Student: The target is Spore-associated protein A, with this sequence: MATFGTVAGIAAASVIAVPGTADAATAGAYNGVCGPGFVVIDSLPVGNEGTVYLTYQKSSGSNCAVSVRKGTGGPIAMAVSLARSDDPSTRISDEGDYTTYAGPVWVNARGACVDWGGVVGAGYSHRENDHCG

The starting minibinder is: DNEERIKILFELKEKFKNGEISKEEAKRVLEEQKEEVERDIKYISEFELVIINFLQREVEKALQ

Predicted starting complex, target first:
């Protein structure tokens, strides 16, 4: 279900922006949900509806992916999927009707390439055998 | 073409939600799409299959 996406974003962002601005992430921008140390290393546009972000944490060698919606409104079909290219059993996905984002999903891909991508509404984007190392 | 399969499934869900297609016709189209995917499975990447299966489930949920 969709419940994870809403909780993490709100708590982490807490938007304790003083003086007085609730600094929401720029629409469609990476929202930080992968956690500390995960830095965006690539992104895939999904039509005009959103972006899939791929992040990497040097300390663990893990990748994390998230699909982030640009638009607003009620829930739409959203998904993100991530796997080591050399081991399909590592595939982890998050799929559902979400308002803001799908994911995060994590895979330790040290020493491997990754397959990654996602869905926002009617669009999708993906890459395979990417970011090897 | 998997882009077309994905578009068909998304539009099917939207048409049903909007009342533009009956439940019975939507079920028929969904089953046709499932059969087509099964026939073509060898030509569909694992990632594309994840997307297609997800959208088929979304249509199934809408039709329940």
């Amino acid at each position: 279900m969709a419940t994870f996406g809403t909780v993490a974003g709100i708590a982490a962002a807490s938007v304790i922006a003083v003086p007085g601005t609730a600094d929401a992430a720029t629409a469609g921008a990476y929202n930080g949900v992968c956690g500390p140390g995960f830095v965006v290393i690539d992104s895939l546009p999904v039509g005009n509806e959103g972006t899939v972000y791929l992040t990497y944490q040097k300390s663990s060698g893990s990748n994390c992916a998230v699909s982030v919606r640009k638009g607003t409104g009620g829930p739409i079909a959203m998904a993100v999927s991530l796997a080591r290219s050399d081991d399909p059993s590592t595939r982890i996905s998050d799929e559902g009707d979400y308002t803001t984002y799908a994911g995060p999903v994590w895979v330790n891909a040290r020493g491997a390439c990754v397959d990654w991508g996602g869905v926002v509404g009617a669009g999708y984007s993906h890459r395979e055998n990417d970011h090897c190392g | 073409d998997n882009e077309e399969r994905i578009k068909i499934l998304f539009e099917l869900k939207e048409k049903f939600k909007n009342g533009e297609i009956s439940k019975e016709e939507a079920k028929r189209v969904l089953e046709e799409q499932k059969e087509e995917v099964e026939r073509d499975i060898k030509y569909i990447s694992e990632f594309e299959l994840v997307i297609i299966n997800f959208l088929q489930r979304e249509v199934e949920k809408a039709l329940q």

All structures and binding effects here are computed, not measured.

What does F47M do? The binder's Phe47 rests against target Ser81, Gly117, Gly118 and His126.

Tutor: It is predicted to boost binding, and this mutant becomes the working design. Met47 trades target Gly118 for Trp116 and Glu128, perhaps because a flexible chain follows this surface better than a ring. Nearby binder residues gain contacts too, though binder Lys13 loses its salt bridge to target Asp97.

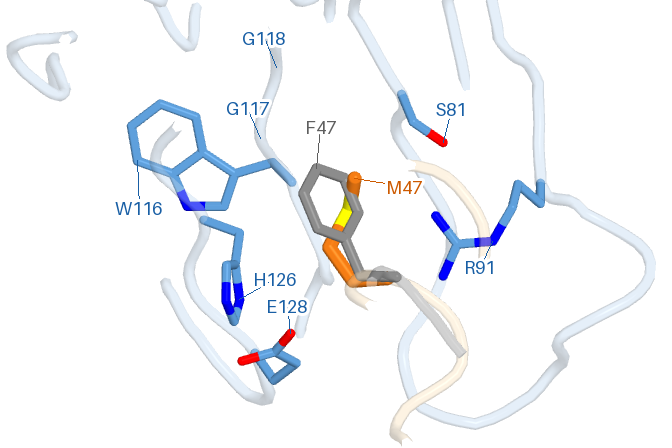
F47M, with the old side chain gray, the new one orange, and target residues including Ser81, Trp116 and His126 blue. Only one of the repeated predictions is pictured each time, with dashes for its possible hydrogen bonds; the text counts only contacts that most of the models share.

Student: What about E46M, E48N and F54V together? Glu46 grazes target Pro88 and Arg91, Glu48 meets His126, and Phe54 covers Ala77, Met78, Ala79, Glu95, Gly96 and Val119.

Tutor: The predicted effect is strongly negative. No reliable bound arrangement emerges, so contacts cannot tell us which replacement is responsible.

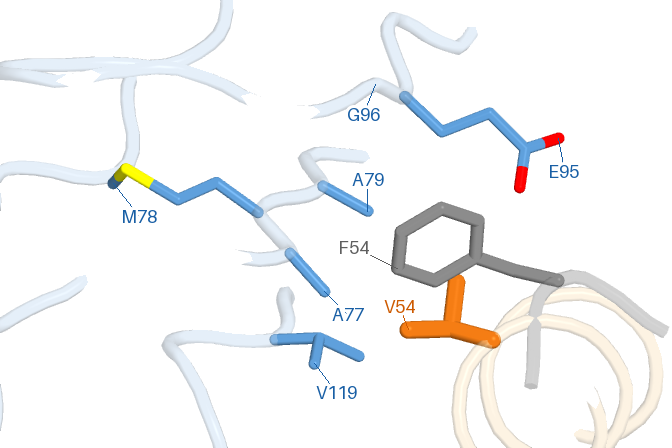
F54V with target Ala77, Met78, Ala79 and Val119.

Student: And F54V alone, on that same patch?

Tutor: It is expected to be a weaker binder. Val54 reaches only target Glu95 and Val119, and is probably too short to cover the alanines and glycine beneath the ring.

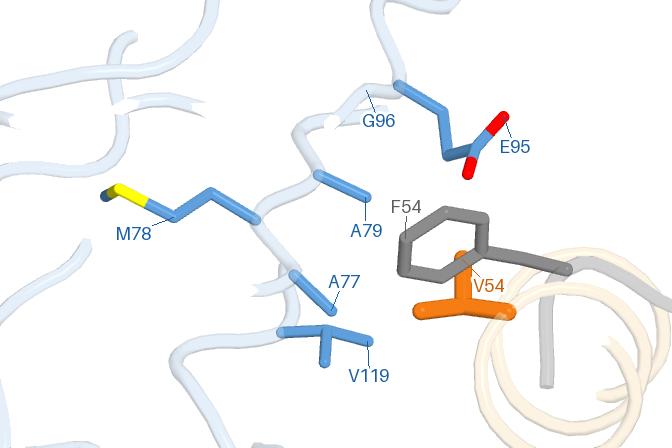
F54V with target Ala79, Glu95, Gly96 and Val119.

Student: How about E3I, F10M and I51V? Glu3 brushes target Tyr124, Phe10 lies on Gly121 and Ala122, and Ile51 touches Val119, Tyr124 and His126.

Tutor: This mutant comes out far behind in the prediction and cannot be placed with confidence. Lost nonpolar packing may contribute, but the three effects cannot be separated.

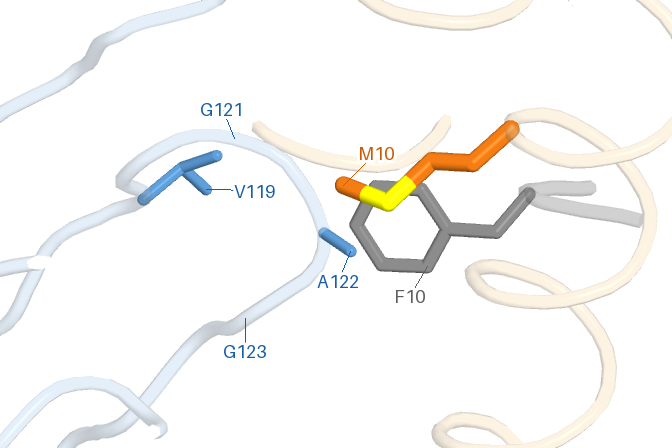
F10M near target Gly121, Ala122 and Gly123.

Student: Does I51L suit the isoleucine's place against target Val119, Tyr124 and His126?

Tutor: It is predicted to impair binding. Leu51 exchanges target His126 for Gly118. The two side chains are the same size, so their branching probably matters.

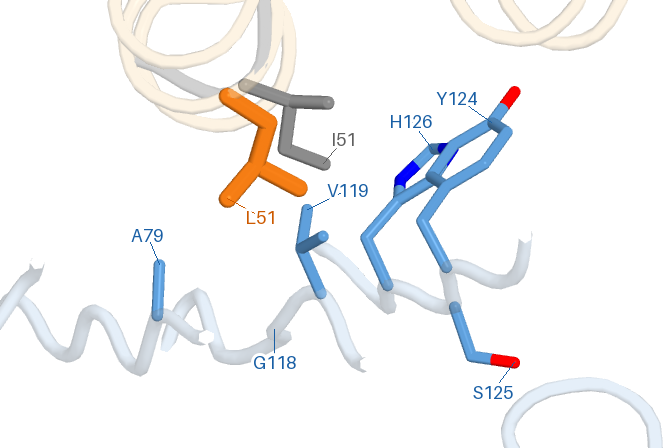
I51L with target Gly118, Val119, Tyr124 and His126.

Student: And I51T, which branches like isoleucine, at that spot?

Tutor: The predicted effect is negative too. Thr51 keeps target Val119 and Tyr124 but misses His126, suggesting that length and nonpolar character count alongside branching.

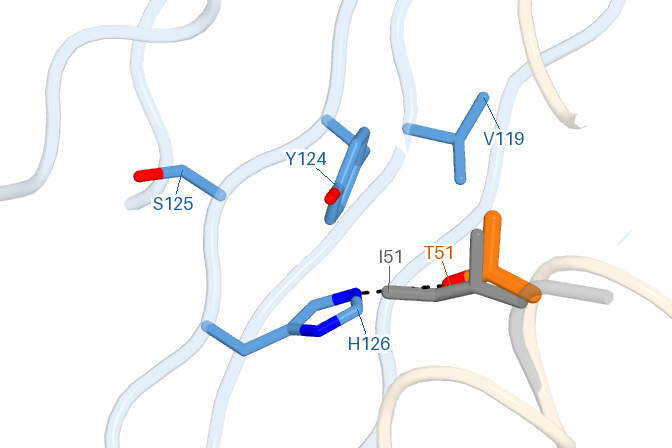
I51T with target Val119, Tyr124 and His126.

Student: What happens with E46L? Glu46 only skims target Pro88 and Arg91.

Tutor: It comes out ahead in the prediction and joins F47M in the working design. Leu46 settles against both residues, plausibly because proline's ring and arginine's hydrocarbon stem suit a nonpolar partner.

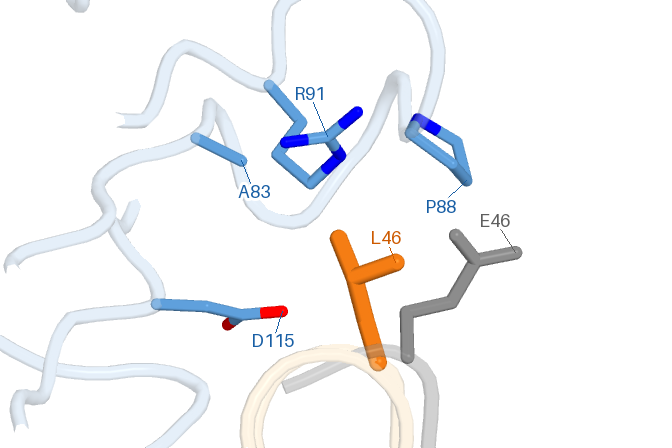
E46L beside target Pro88 and Arg91.

Student: Suppose L46H replaces that leucine against target Pro88 and Arg91?

Tutor: That is predicted to diminish binding sharply. His46 retains Pro88 but loses Arg91, and binder Ser45 stops packing against target Glu128. The polar ring seems to fit poorly in this arrangement.

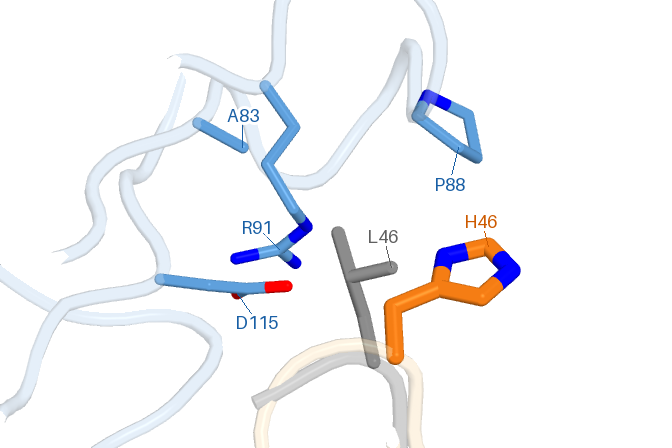
L46H beside target Pro88 and Arg91.

Student: What about I6Y? Ile6, in the binder's first helix, leans on target Tyr124.

Tutor: This is expected to be a much weaker binder, and its position on the target is uncertain. A bulkier side chain may crowd Tyr124.

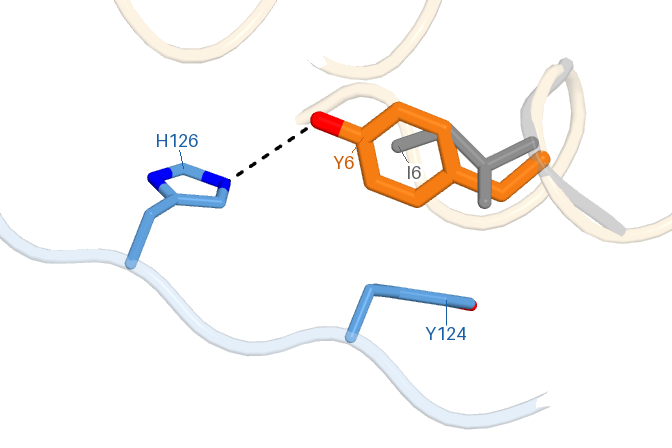
I6Y near target Tyr124 and His126.

Student: And K13R? Lys13 now makes only glancing contact with target Ala77.

Tutor: It is predicted to impair binding severely, leaving no dependable model of the complex. Lysine's slight contact does not explain so large an effect.

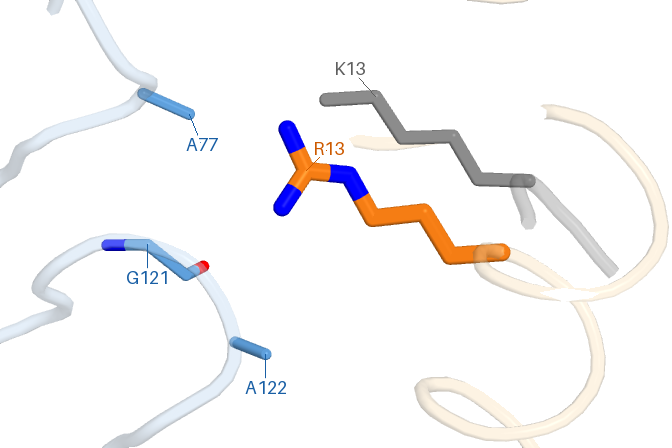
K13R, overlaid on the earlier design's pose, near target Ala77, Gly121 and Ala122.

Student: How does K61R fare? Lys61 forms a salt bridge with target Asp97.

Tutor: It falls behind in the prediction. Arg61 makes the same bridge, so the contacts leave the difference unexplained.

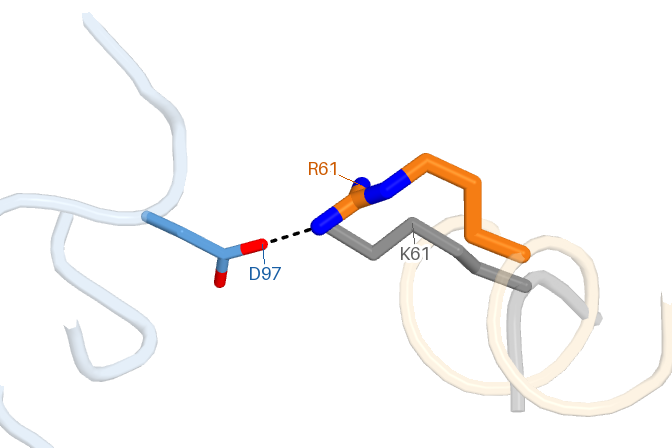
K61R with target Asp97.

Student: What of F10L, Y43F and F54L? Phe10 touches target Ala122 and Gly123, Tyr43 has no consistent partner, and Phe54 covers Ala77 through Ala79, Glu95 and Val119.

Tutor: Predicted binding is about the same, so the working design stays. The binder shifts: Leu10 meets target Ala122 and Tyr124, Leu54 keeps only Glu95 and Val119, and Phe43 remains unengaged. New hydrogen bonds from binder Glu3 to target Tyr124 and His126 may offset the losses.

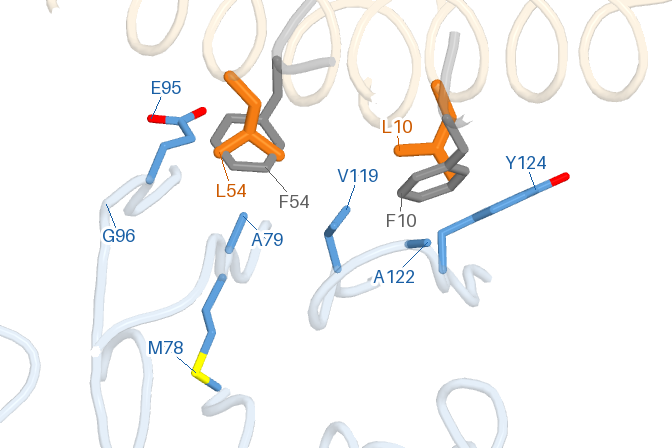
F54L and F10L with target Glu95, Val119, Ala122 and Tyr124.

Student: And M47N? Met47 lies across target Ser81, Asp115, Trp116, His126 and Glu128.

Tutor: The predicted effect is strongly negative, with no convincing placement. Short, polar asparagine probably cannot reproduce methionine's packing across these strands.

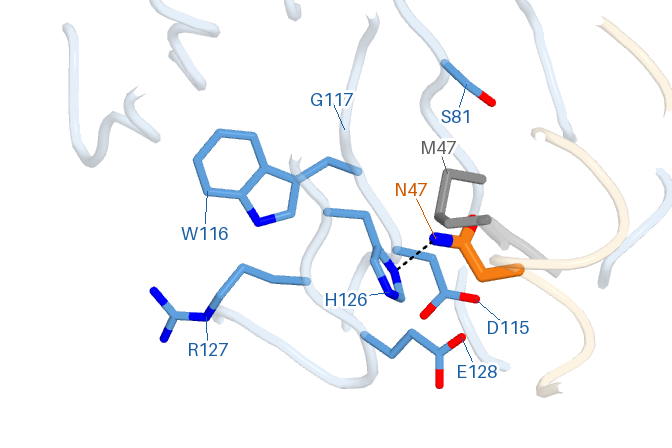
M47N with target Ser81, Trp116, His126 and Glu128.

Student: What do I41D, Y43F and L46H do together? Neither Ile41, in a loop, nor Tyr43 steadily touches the target, while Leu46 rests on its Pro88 and Arg91.

Tutor: They are predicted to improve binding, and all three enter the working design. The binder repositions, with Asp41 against target Pro88. Phe43 nestles among target Ser81, Leu82, Ala83, Arg91, Asp115, Trp116, His126 and Glu128, while His46 hydrogen-bonds to Ser81, Arg91 and Ser93. Since L46H alone did poorly and Phe43 previously found no partner, the replacements seem to depend on one another.

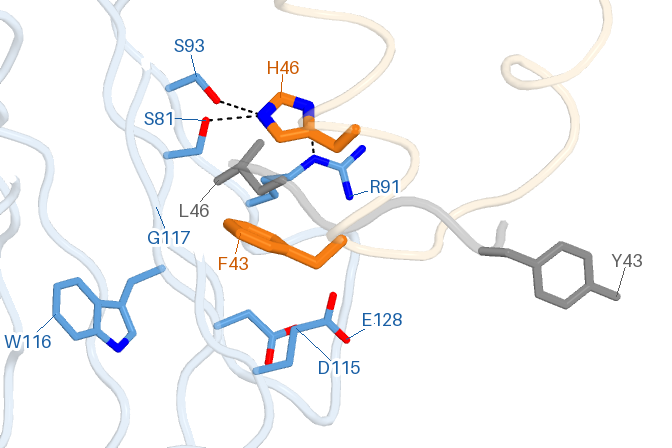
Y43F and L46H, with the old binder overlaid on the new pose, near target Ser81, Arg91, Ser93 and Trp116.

Student: How about K13E, D41N and F54L? Lys13 now lacks a steady partner, Asp41 touches target Pro88, and Phe54 covers its patch around target Ala79.

Tutor: The predicted effect is roughly neutral, and none is kept. Asn41 adds a backbone hydrogen bond with target Arg91, and Leu54 holds the patch except Ala79. Binder Phe43 loses target Leu82 and Ala83, so gains and losses may cancel.

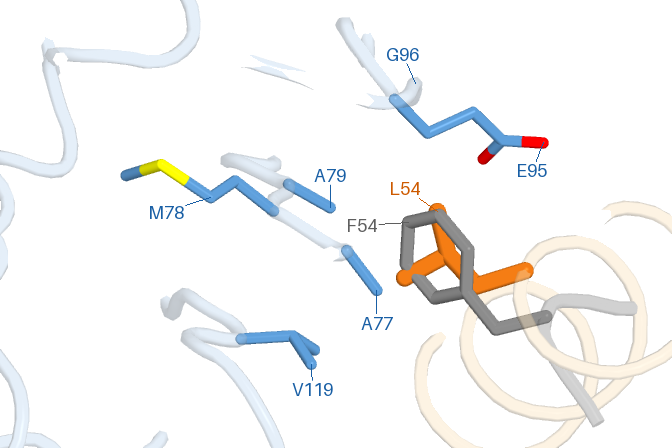
F54L with target Ala77, Ala79, Glu95 and Val119.

Student: And F10M, F43Q and K61L? Phe10 lies along target Ala122 through Tyr124, Phe43 occupies the site around Trp116, and Lys61 pairs with Asp97.

Tutor: This mutant is expected to bind far more weakly, and no trustworthy complex results. It removes two aromatic rings and a salt bridge, any of which could matter.

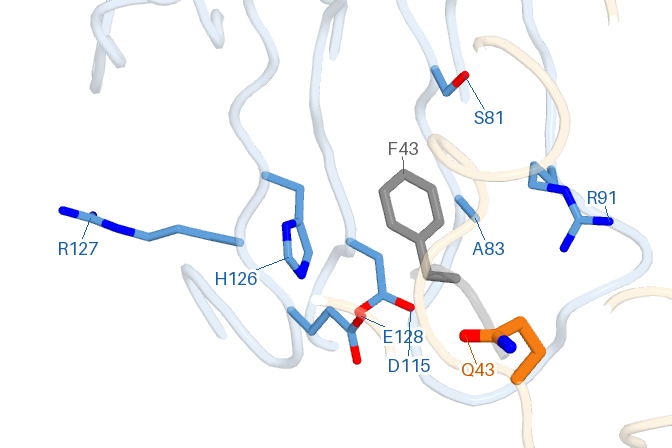
F43Q, overlaid on the earlier design's pose, near target Ser81, Arg91 and His126.

Student: What does F43V alone do, where the ring sits among target Ser81, Arg91, Trp116 and their neighbors?

Tutor: It is predicted to diminish binding greatly. Val43 makes no lasting contact, and binder His46 loses its hydrogen bonds to target Ser81 and Arg91. The ring probably both fills the site and positions nearby residues.

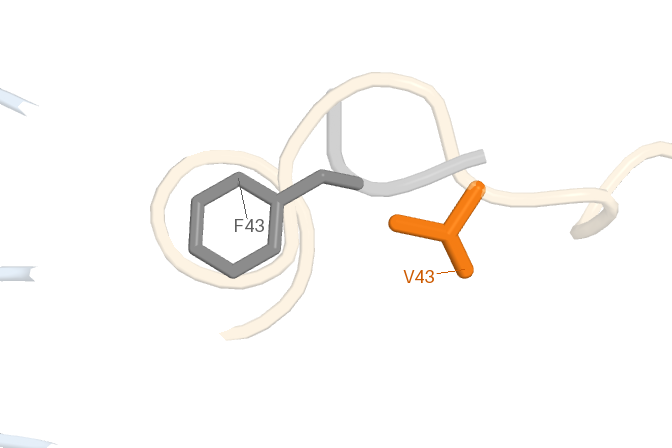
F43V, with the old binder overlaid on the new pose and no target residue close enough to draw.

Student: Which design is best overall?

Tutor: The one carrying I41D, Y43F, E46H and F47M relative to the start. It is predicted to bind far better, with a confidently modelled interface: DNEERIKILFELKEKFKNGEISKEEAKRVLEEQKEEVERDDKFISHMELVIINFLQREVEKALQ

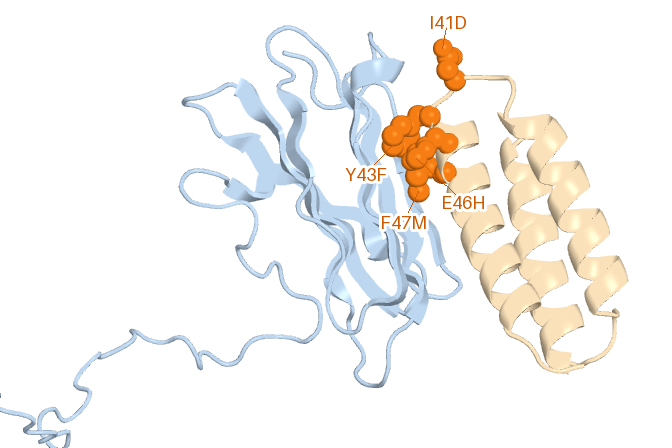
The final complex, with the target pale blue, the binder pale orange and side chains that differ from the start as orange spheres.

Student: What does this target want from a binder?

Tutor: The predictions favor nonpolar side chains on the binder's third helix, laid across the target's strands: phenylalanine at 43, flexible methionine at 47, isoleucine at 51 and a broad residue at 54, where leucine is tolerated in combination with other replacements. Hydrogen-bonding histidine at 46 is favored in the shifted arrangement with Phe43 engaged; before that shift, leucine does better.

Around this core, binder Ile6 and Phe10 rest on target Tyr124 and its adjoining loop, while binder Arg57 and Lys61 pair with target Asp97. The predictions disfavor valine at 43 or 54, asparagine at 47, threonine at 51 and tyrosine at 6. Even conservative replacements deserve caution, since I51L, K13R and K61R all reduce predicted binding.